# Antibody edits against a bacterial zinc-finger domain-containing protein

The target is a bacterial zinc-finger domain-containing protein, or possibly one domain of it. Its site is mostly helical, with a loop alongside, and mixes hydrophobic side chains with many acidic ones.

Target sequence: MQIPIDKLKTMVRGVARTQEKEYSCDDVYQLLDEFTEAVAQGKDVAKLMPLVQQHLEMCPDCREEFEALLRVVRAAQPGA

Starting antibody Fv: VH: QVQLVQSGAEVKKPGASVKVSCKAFGYSFNYQAMHWVRQAPGQGLEWVGWIFPYNGDTRYAQKFQGRVTMTRDTSISTAYMELSRLRSDDTAVYYCARRHILSVDERDSWGQGTMVTVSS VL: DIQMTQSPSSVSASVGDRVTIACQASQYARNSHNWYQQRPGKAPQLLIYKGLPAHSGVPSRFSGSGSGTDFTLTINSLQPEDFATYYCQQEYGSSWTFGGGTKLEIK

Modelled complex:
Amino acid sequence: MQIPIDKLKTMVRGVARTQEKEYSCDDVYQLLDEFTEAVAQGKDVAKLMPLVQQHLEMCPDCREEFEALLRVVRAAQPGA
Amino acid sequence: QVQLVQSGAEVKKPGASVKVSCKAFGYSFNYQAMHWVRQAPGQGLEWVGWIFPYNGDTRYAQKFQGRVTMTRDTSISTAYMELSRLRSDDTAVYYCARRHILSVDERDSWGQGTMVTVSS
Amino acid sequence: DIQMTQSPSSVSASVGDRVTIACQASQYARNSHNWYQQRPGKAPQLLIYKGLPAHSGVPSRFSGSGSGTDFTLTINSLQPEDFATYYCQQEYGSSWTFGGGTKLEIK
């Protein structure tokens, strides 16, 4: 017999995991310009914005947006 | 230079567990994903899973869900993969690998591989 | 699950030949058209990333091509050091999917 306690345990585990929130695509979208500018400036961005870094490891769409934006940001930099 | 150094070969019996380590050098271990890939003798490459060391988040291939646990110790820049309830078809070389998503020049780094043999 | 069908499973060719290896994925992935070279007893090495040479050390005889779920690796003038097994690869999210491999044997 399946008992309600197993369902309750699953719900409690779900709540506990929300304390360490992963970023959504929308969260990353709001930060992507800042992240990309910092990468272009040579800052240690993965350390500064680890949840953005983690999302880019997981999400090909956001990674492609980042890569395209980085190319634009670097092309706009003075001199070289 | 980026380098991934894995623990030595293991011989196990069916039903046992194995824990393979992968120590990272030359990059910021916490902030890049670590992948695990295995290869049975004479066979192809098979992705096992992924860990992000900063927070320990993991993703496992469905085939290994429930039998694999990936962990890390950030104080020594070391990732671990533990596989339980071993069967003879888990005999393989297990690799750790890191792909640098922020750089176009240093894309991939792979460990030397750890042979795990499961035999009665 | 993404499945990748790689062909041929093996090929035997002479130095100087042109060799083409094909891969067909069951689903499109944005990080795809990747190829690994694996020499016997060694870890795989990324050769082609998103259809282009993965690093400056990749010899010009290696090229990737294709669109969508169909992509190829071509070696235009086969050299003795190209004896290896080749795997296509995709990323879908954090997951990696590999083709079954193509063993290239030099006559």

Antibody residues are marked heavy or light and numbered sequentially along each chain; unmarked residues belong to the target. Every structure and effect described here comes from a computed model of the interface, not from measurement.

## Heavy Y54L and light S94E

Heavy Tyr54 in CDR-H2 rests on the target's Pro50, while light Ser94 in CDR-L3 grazes Met58. Changing them to leucine and glutamate is predicted to impair binding relative to the start. No reliable pose emerges, though losing a favorable ring-on-proline contact may contribute.

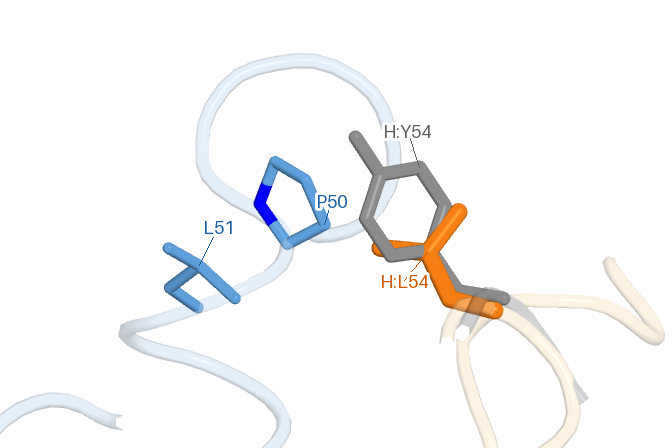
Heavy Y54L is overlaid on the earlier pose near Pro50 and Leu51, with the old side chain gray, the new one orange and target residues blue. In every panel, a dashed line is a polar contact in that particular model; only those that persist from model to model count as bonds in the text.

## Heavy A33Q and light R30K

Glutamine replaces heavy Ala33, which sits against Glu57, and lysine replaces light Arg30, which forms salt bridges with Asp61 and Glu64. The design underperforms in silico, and its placement is uncertain. Glutamine may be too bulky here, or lysine may span two carboxylates less well than arginine.

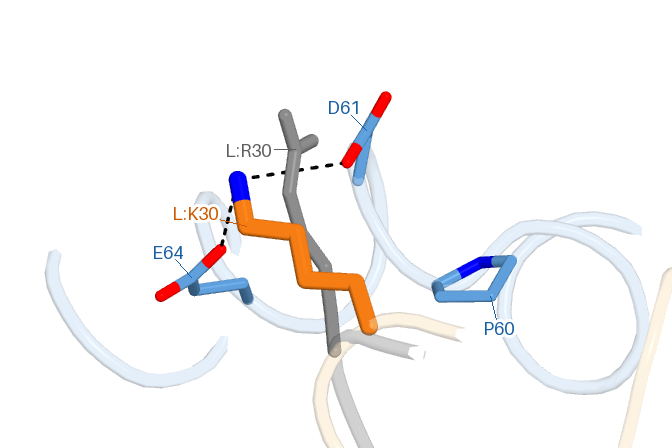
Light R30K is shown with Pro60, Asp61 and Glu64.

## Heavy W50F and Y54R

Two CDR-H2 aromatics change: heavy Trp50, lying against Met58, becomes phenylalanine, and heavy Tyr54, on Pro50, becomes arginine. The pair is predicted to diminish binding. Without a dependable pose, reduced cover of these nonpolar target residues is only a possible cause.

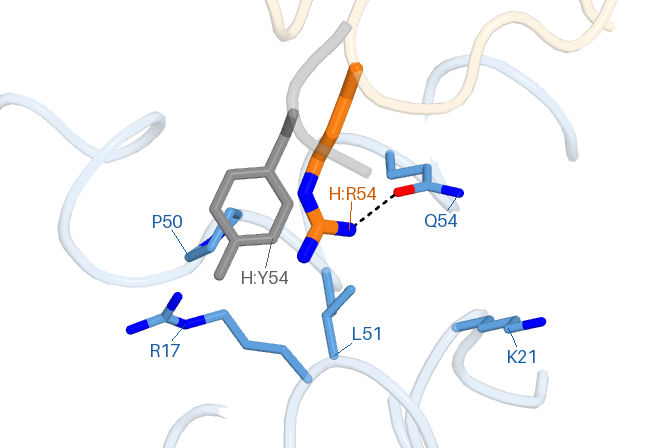
Heavy Y54R appears near Lys21, Pro50, Leu51 and Gln54.

## Heavy Y31W and light S94Y

Heavy Tyr31 in CDR-H1 contacts Ala46, Lys47 and Pro50, and light Ser94 just reaches Met58. Enlarging them to tryptophan and tyrosine is predicted to impair binding. The added bulk may fit poorly, but the complex is too uncertain to show where.

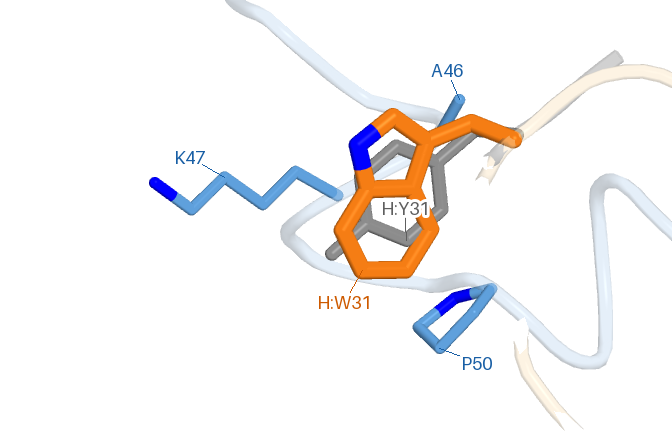
Heavy Y31W is drawn beside Ala46, Lys47 and Pro50.

## Heavy W50V and R59Y

This design puts valine in place of heavy Trp50, on Met58, and tyrosine in place of heavy Arg59, the salt-bridge partner of Glu22. It underperforms in silico, leaving the start as the running best. No clear pose results, but valine offers much less surface and tyrosine cannot supply the positive charge.

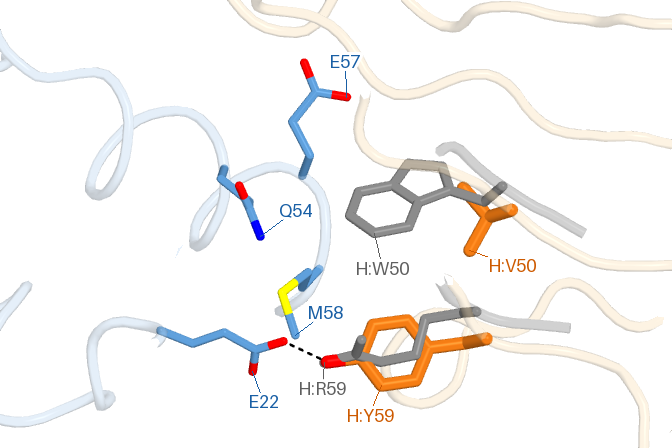
Heavy R59Y and W50V are shown with Glu22, Gln54, Glu57 and Met58.

## Heavy D57N and H100N

Heavy Asp57 hydrogen-bonds to Gln54 but lies near the similarly charged Glu22, while heavy His100 in CDR-H3 has no lasting target contact. Converting both to asparagine is predicted to improve binding, and this becomes the running best.

Heavy Asn57 now hydrogen-bonds to Glu22, and heavy Asn55 gains a bond to the Lys21 backbone. Heavy Asn100 stays off the target. Replacing repulsion with a hydrogen bond is the likeliest explanation, although neither edit is tested alone.

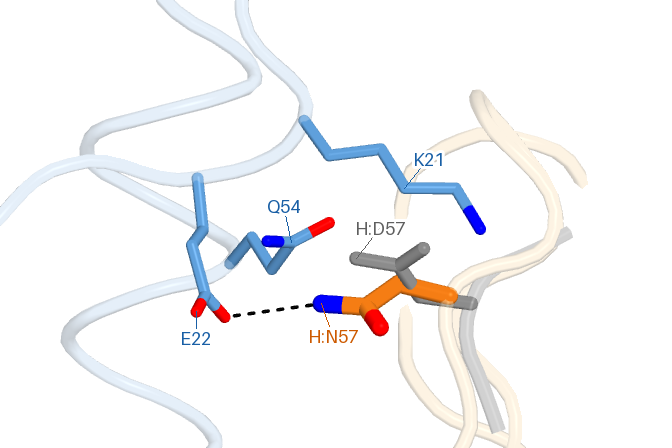
Heavy D57N appears with Lys21, Glu22 and Gln54.

## Heavy Y31N and light S94L

Asparagine replaces heavy Tyr31 over Ala46, Lys47 and Pro50, and leucine replaces light Ser94, which now leans on Met58. Against the running best, the design underperforms in silico. Heavy Asn31 contacts Ala46, hydrogen-bonds to that residue's backbone and uses its own backbone to bond with Gln53. Light Leu94 still meets Met58. These contacts do not establish which edit is costly.

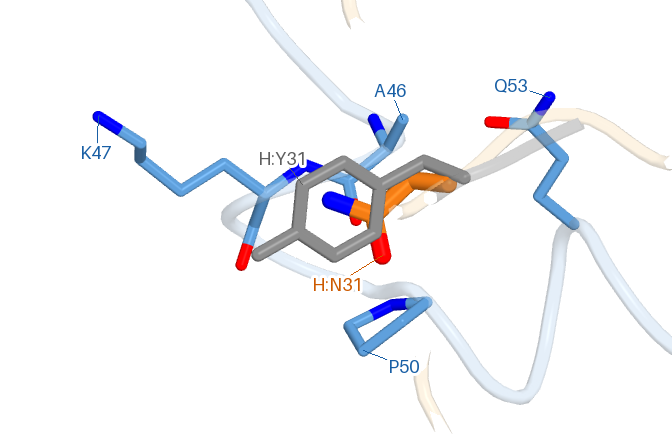
Heavy Y31N is shown among Ala46, Lys47, Pro50 and Gln53.

## Heavy Y54V and R107S

Heavy Tyr54, on Pro50, shrinks to valine, and heavy Arg107, which brushes Glu67, shrinks to serine. Together they are predicted to diminish binding. Neither new residue holds a target contact, and heavy Asn55 loses its bond to Lys21. Gains elsewhere at Glu57, Pro60 and Glu67 apparently cannot offset a looser CDR-H2.

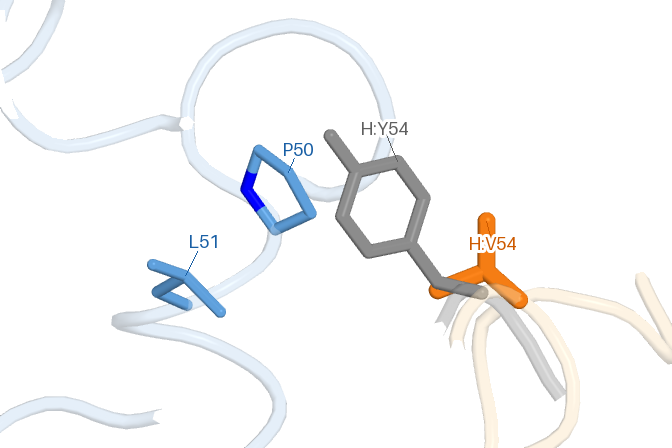
Heavy Y54V is drawn near Pro50 and Leu51.

## Heavy Q32H and light E91D

Histidine replaces heavy Gln32, which skims Gln53 and Glu57, and aspartate replaces light Glu91, which forms a salt bridge with Arg63. The design outperforms the running best in silico, and both edits carry forward.

Light Asp91 keeps the bridge, while heavy His32 touches the target only faintly. Heavy Ala33 gains a backbone hydrogen bond to Glu57 and heavy Phe52 reaches Pro50, although light Lys50 nears the positive Arg63 and light Arg30 loses packing against Asp61. A small resettling of the interface may explain the net gain.

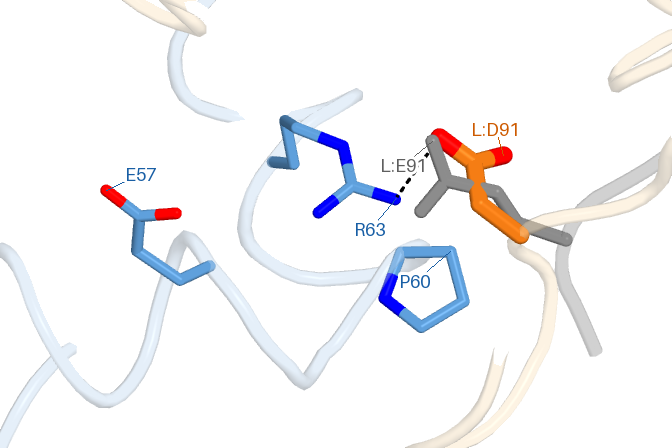
Light E91D is shown with Glu57, Pro60 and Arg63.

## Heavy Y31N and A33G

Heavy Tyr31, still on Ala46, Lys47 and Pro50, becomes asparagine, and heavy Ala33, against Glu57, becomes glycine. This combination is predicted to boost binding and takes over as the running best.

Heavy Asn31 retains Ala46 and Lys47, and heavy Gly33 keeps the backbone bond to Glu57. Heavy Trp50 now also hydrogen-bonds to Glu57, heavy His32 settles on Ala46, and heavy Tyr54 adds Leu51. Removing the methyl group may let the loops close around Glu57. Heavy Y31N appeared earlier in a losing pair, so its partner edit or background seems to matter.

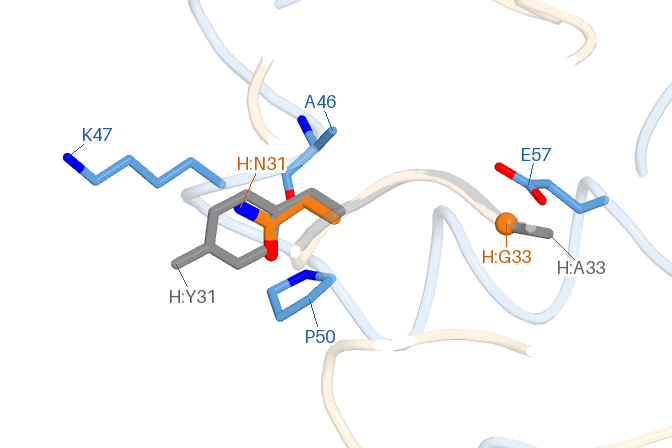
Heavy Y31N and A33G appear with Ala46, Lys47, Pro50 and Glu57.

## Heavy D105E and light S32D

Neither heavy Asp105 nor light Ser32 consistently touches the target. With glutamate and aspartate in their places, predicted binding is about the same, and the running best stands. Heavy Glu105 remains out of contact, while light Asp32 approaches the acidic Glu64 at no evident net cost.

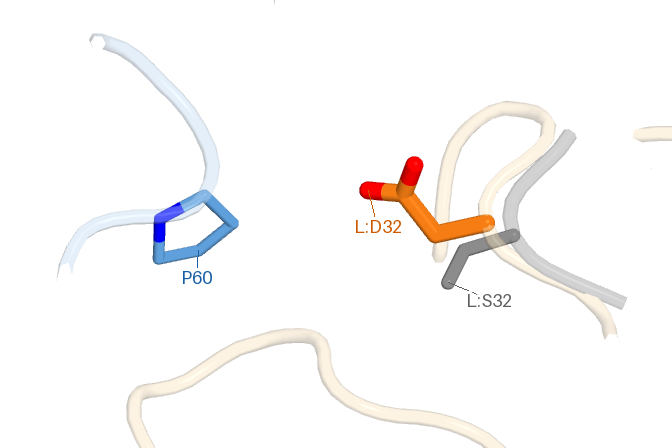
Light S32D is drawn beside Pro60.

## Heavy N31S and W50M

Serine replaces heavy Asn31, on Ala46 and Lys47. Methionine replaces heavy Trp50, which covers Gln54, Glu57 and Met58 and hydrogen-bonds to Glu57. The edits are predicted to impair binding. Heavy Ser31 contacts Ala46 and bonds to its backbone, but heavy Met50 keeps only Met58. Losing the indole's broad face and hydrogen-bond donor is a plausible cause.

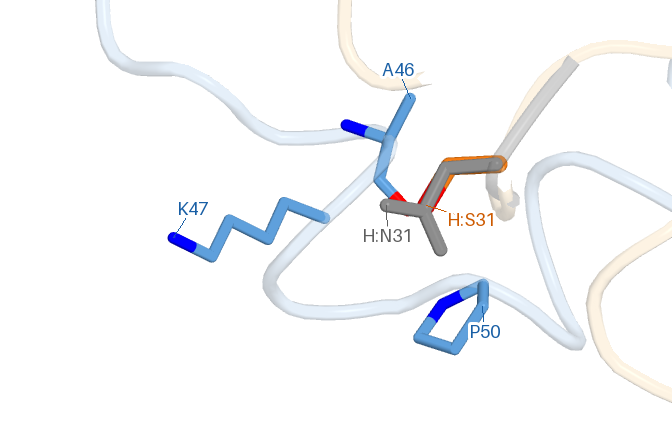
Heavy N31S is shown near Ala46, Lys47 and Pro50.

## Heavy V104P and light S94L

Heavy Val104, with no stable target contact, becomes proline, and light Ser94, at the edge of Met58, becomes leucine. The design roughly matches the running best in silico and is not kept. Heavy Pro104 stays clear of the target, and light Leu94 rests on Met58, a contact that seems to add little.

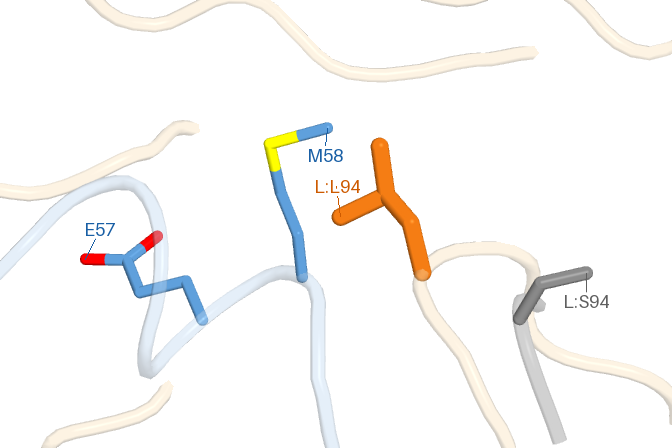
Light S94L appears with Glu57 and Met58.

## Light S32D and S94L

Here aspartate replaces light Ser32, which is off the target, and leucine replaces light Ser94, which grazes Met58. Predicted binding is essentially unchanged, so neither edit carries forward. Light Asp32 only brushes Pro60, as light Leu94 does Met58, suggesting that both positions are peripheral.

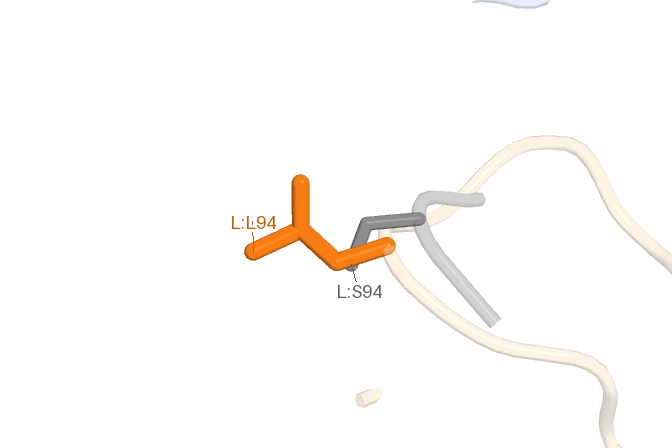
Light S94L is shown with no target residue near enough to draw.

## Heavy F52R and R59I

Heavy Phe52 lies across Pro50, Gln53, Gln54 and Glu57, while heavy Arg59 pairs with Glu22 and touches Met58. Substituting arginine and isoleucine is predicted to diminish binding sharply. Heavy Arg52 forms a salt bridge with Glu57 but gives up Pro50 and Gln53, and heavy Ile59 keeps only Met58. The new charge pair probably cannot repay the lost ring packing and Glu22 bridge.

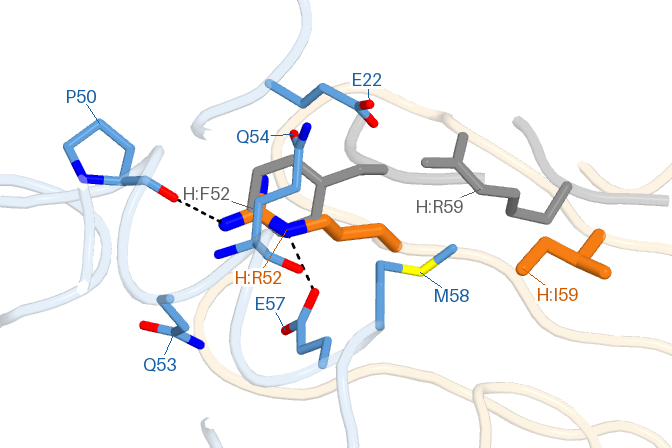
Heavy F52R and R59I are drawn with Glu22, Pro50, Gln53, Gln54, Glu57 and Met58.

## Heavy W50I and L102F

Isoleucine replaces heavy Trp50 over Gln54, Glu57 and Met58. Phenylalanine replaces heavy Leu102, which nestles among Phe35, Val45, Gln53 and Phe66. This design underperforms by a wide margin in silico. Heavy Phe102 adds Val39 and a backbone hydrogen bond to Arg74, but heavy Ile50 touches only Met58. The missing indole may dominate, though the larger CDR-H3 residue could also shift the fit.

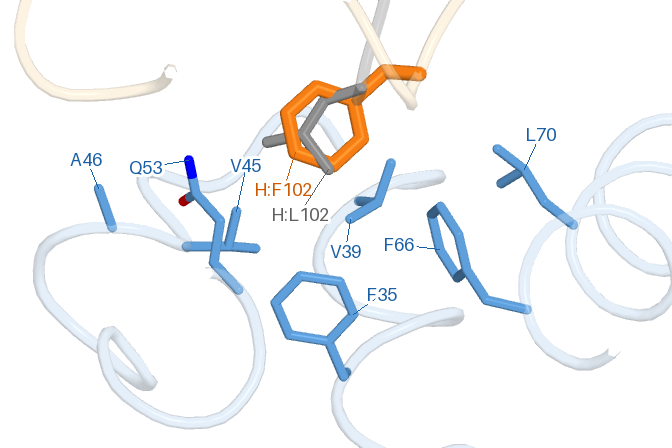
Heavy L102F is shown among Phe35, Val39, Val45, Gln53 and Phe66.

## Heavy F52A and light D91A

Heavy Phe52 covers Pro50, Gln53, Gln54 and Glu57, and light Asp91 holds Arg63 through a salt bridge and a backbone hydrogen bond. Cutting both to alanine is predicted to impair binding severely. No trustworthy pose remains, plausibly because a broad packing surface and a charge pair disappear together.

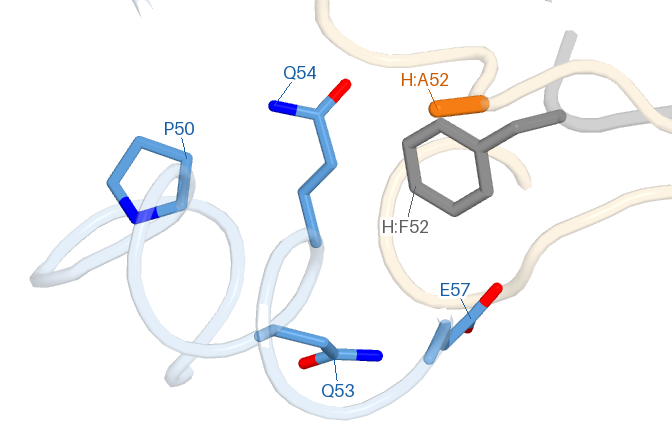
Heavy F52A appears with Pro50, Gln53, Gln54 and Glu57.

## Heavy F52Y and L102Y

Tyrosine replaces both heavy Phe52, on the helix from Pro50 to Glu57, and heavy Leu102, among Phe35, Val45, Gln53 and Phe66. The design underperforms the running best in silico. Heavy Tyr52 hydrogen-bonds to the Pro50 backbone but leaves Glu57. Heavy Tyr102 adds Val39 and bonds to Gln53 and, through its backbone, Arg74. The new bonds may not cover the cost of burying polar hydroxyls.

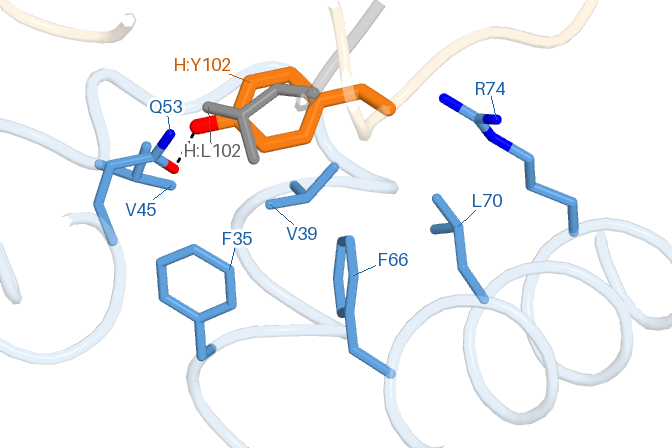
Heavy L102Y is drawn with Phe35, Val39, Val45, Gln53, Phe66 and Arg74.

## The final design

The overall best combines heavy Y31N, Q32H, A33G, D57N and H100N with light E91D. It far outperforms the start in silico, and its interface is predicted with moderate confidence.

Final sequence: VH: QVQLVQSGAEVKKPGASVKVSCKAFGYSFNNHGMHWVRQAPGQGLEWVGWIFPYNGNTRYAQKFQGRVTMTRDTSISTAYMELSRLRSDDTAVYYCARRNILSVDERDSWGQGTMVTVSS VL: DIQMTQSPSSVSASVGDRVTIACQASQYARNSHNWYQQRPGKAPQLLIYKGLPAHSGVPSRFSGSGSGTDFTLTINSLQPEDFATYYCQQDYGSSWTFGGGTKLEIK

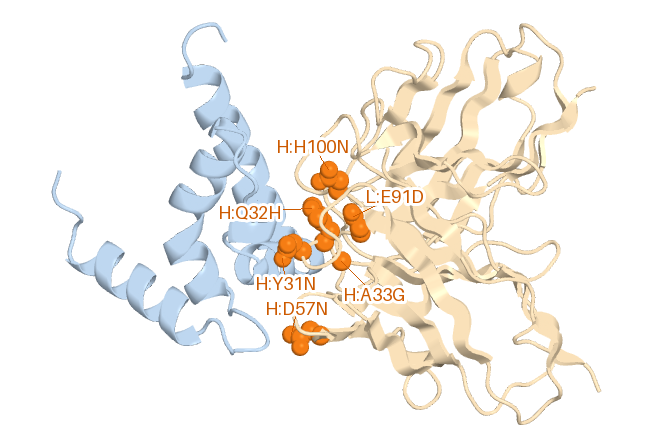
The whole complex shows the target in pale blue and the antibody in pale orange, with side chains that differ from the start as orange spheres.

## What this target wants from a binder

The predictions favor aromatics along the target helix from Pro50 to Met58: heavy Trp50, Phe52 and Tyr54. Beside them, aliphatic heavy Ile101 meets Leu56, and heavy Leu102 covers Phe35, Val45 and Phe66. A compact CDR-H1 with heavy Asn31 and Gly33 suits this arrangement, in which Glu57 accepts hydrogen bonds from the heavy Gly33 backbone and heavy Trp50.

Around that core, the favored design matches charges: heavy Arg59 with Glu22, light Arg30 with Asp61 and Glu64, light Lys50 with Glu67, and light Asp91 with Arg63. Near Glu22, a neutral amide appears preferable to an acid at heavy position 57.

Because edits come in pairs, single-position lessons remain inferences. Still, the predictions argue against replacing the three CDR-H2 aromatics, removing salt bridges or putting a ring at heavy position 102, even when the replacement makes new contacts.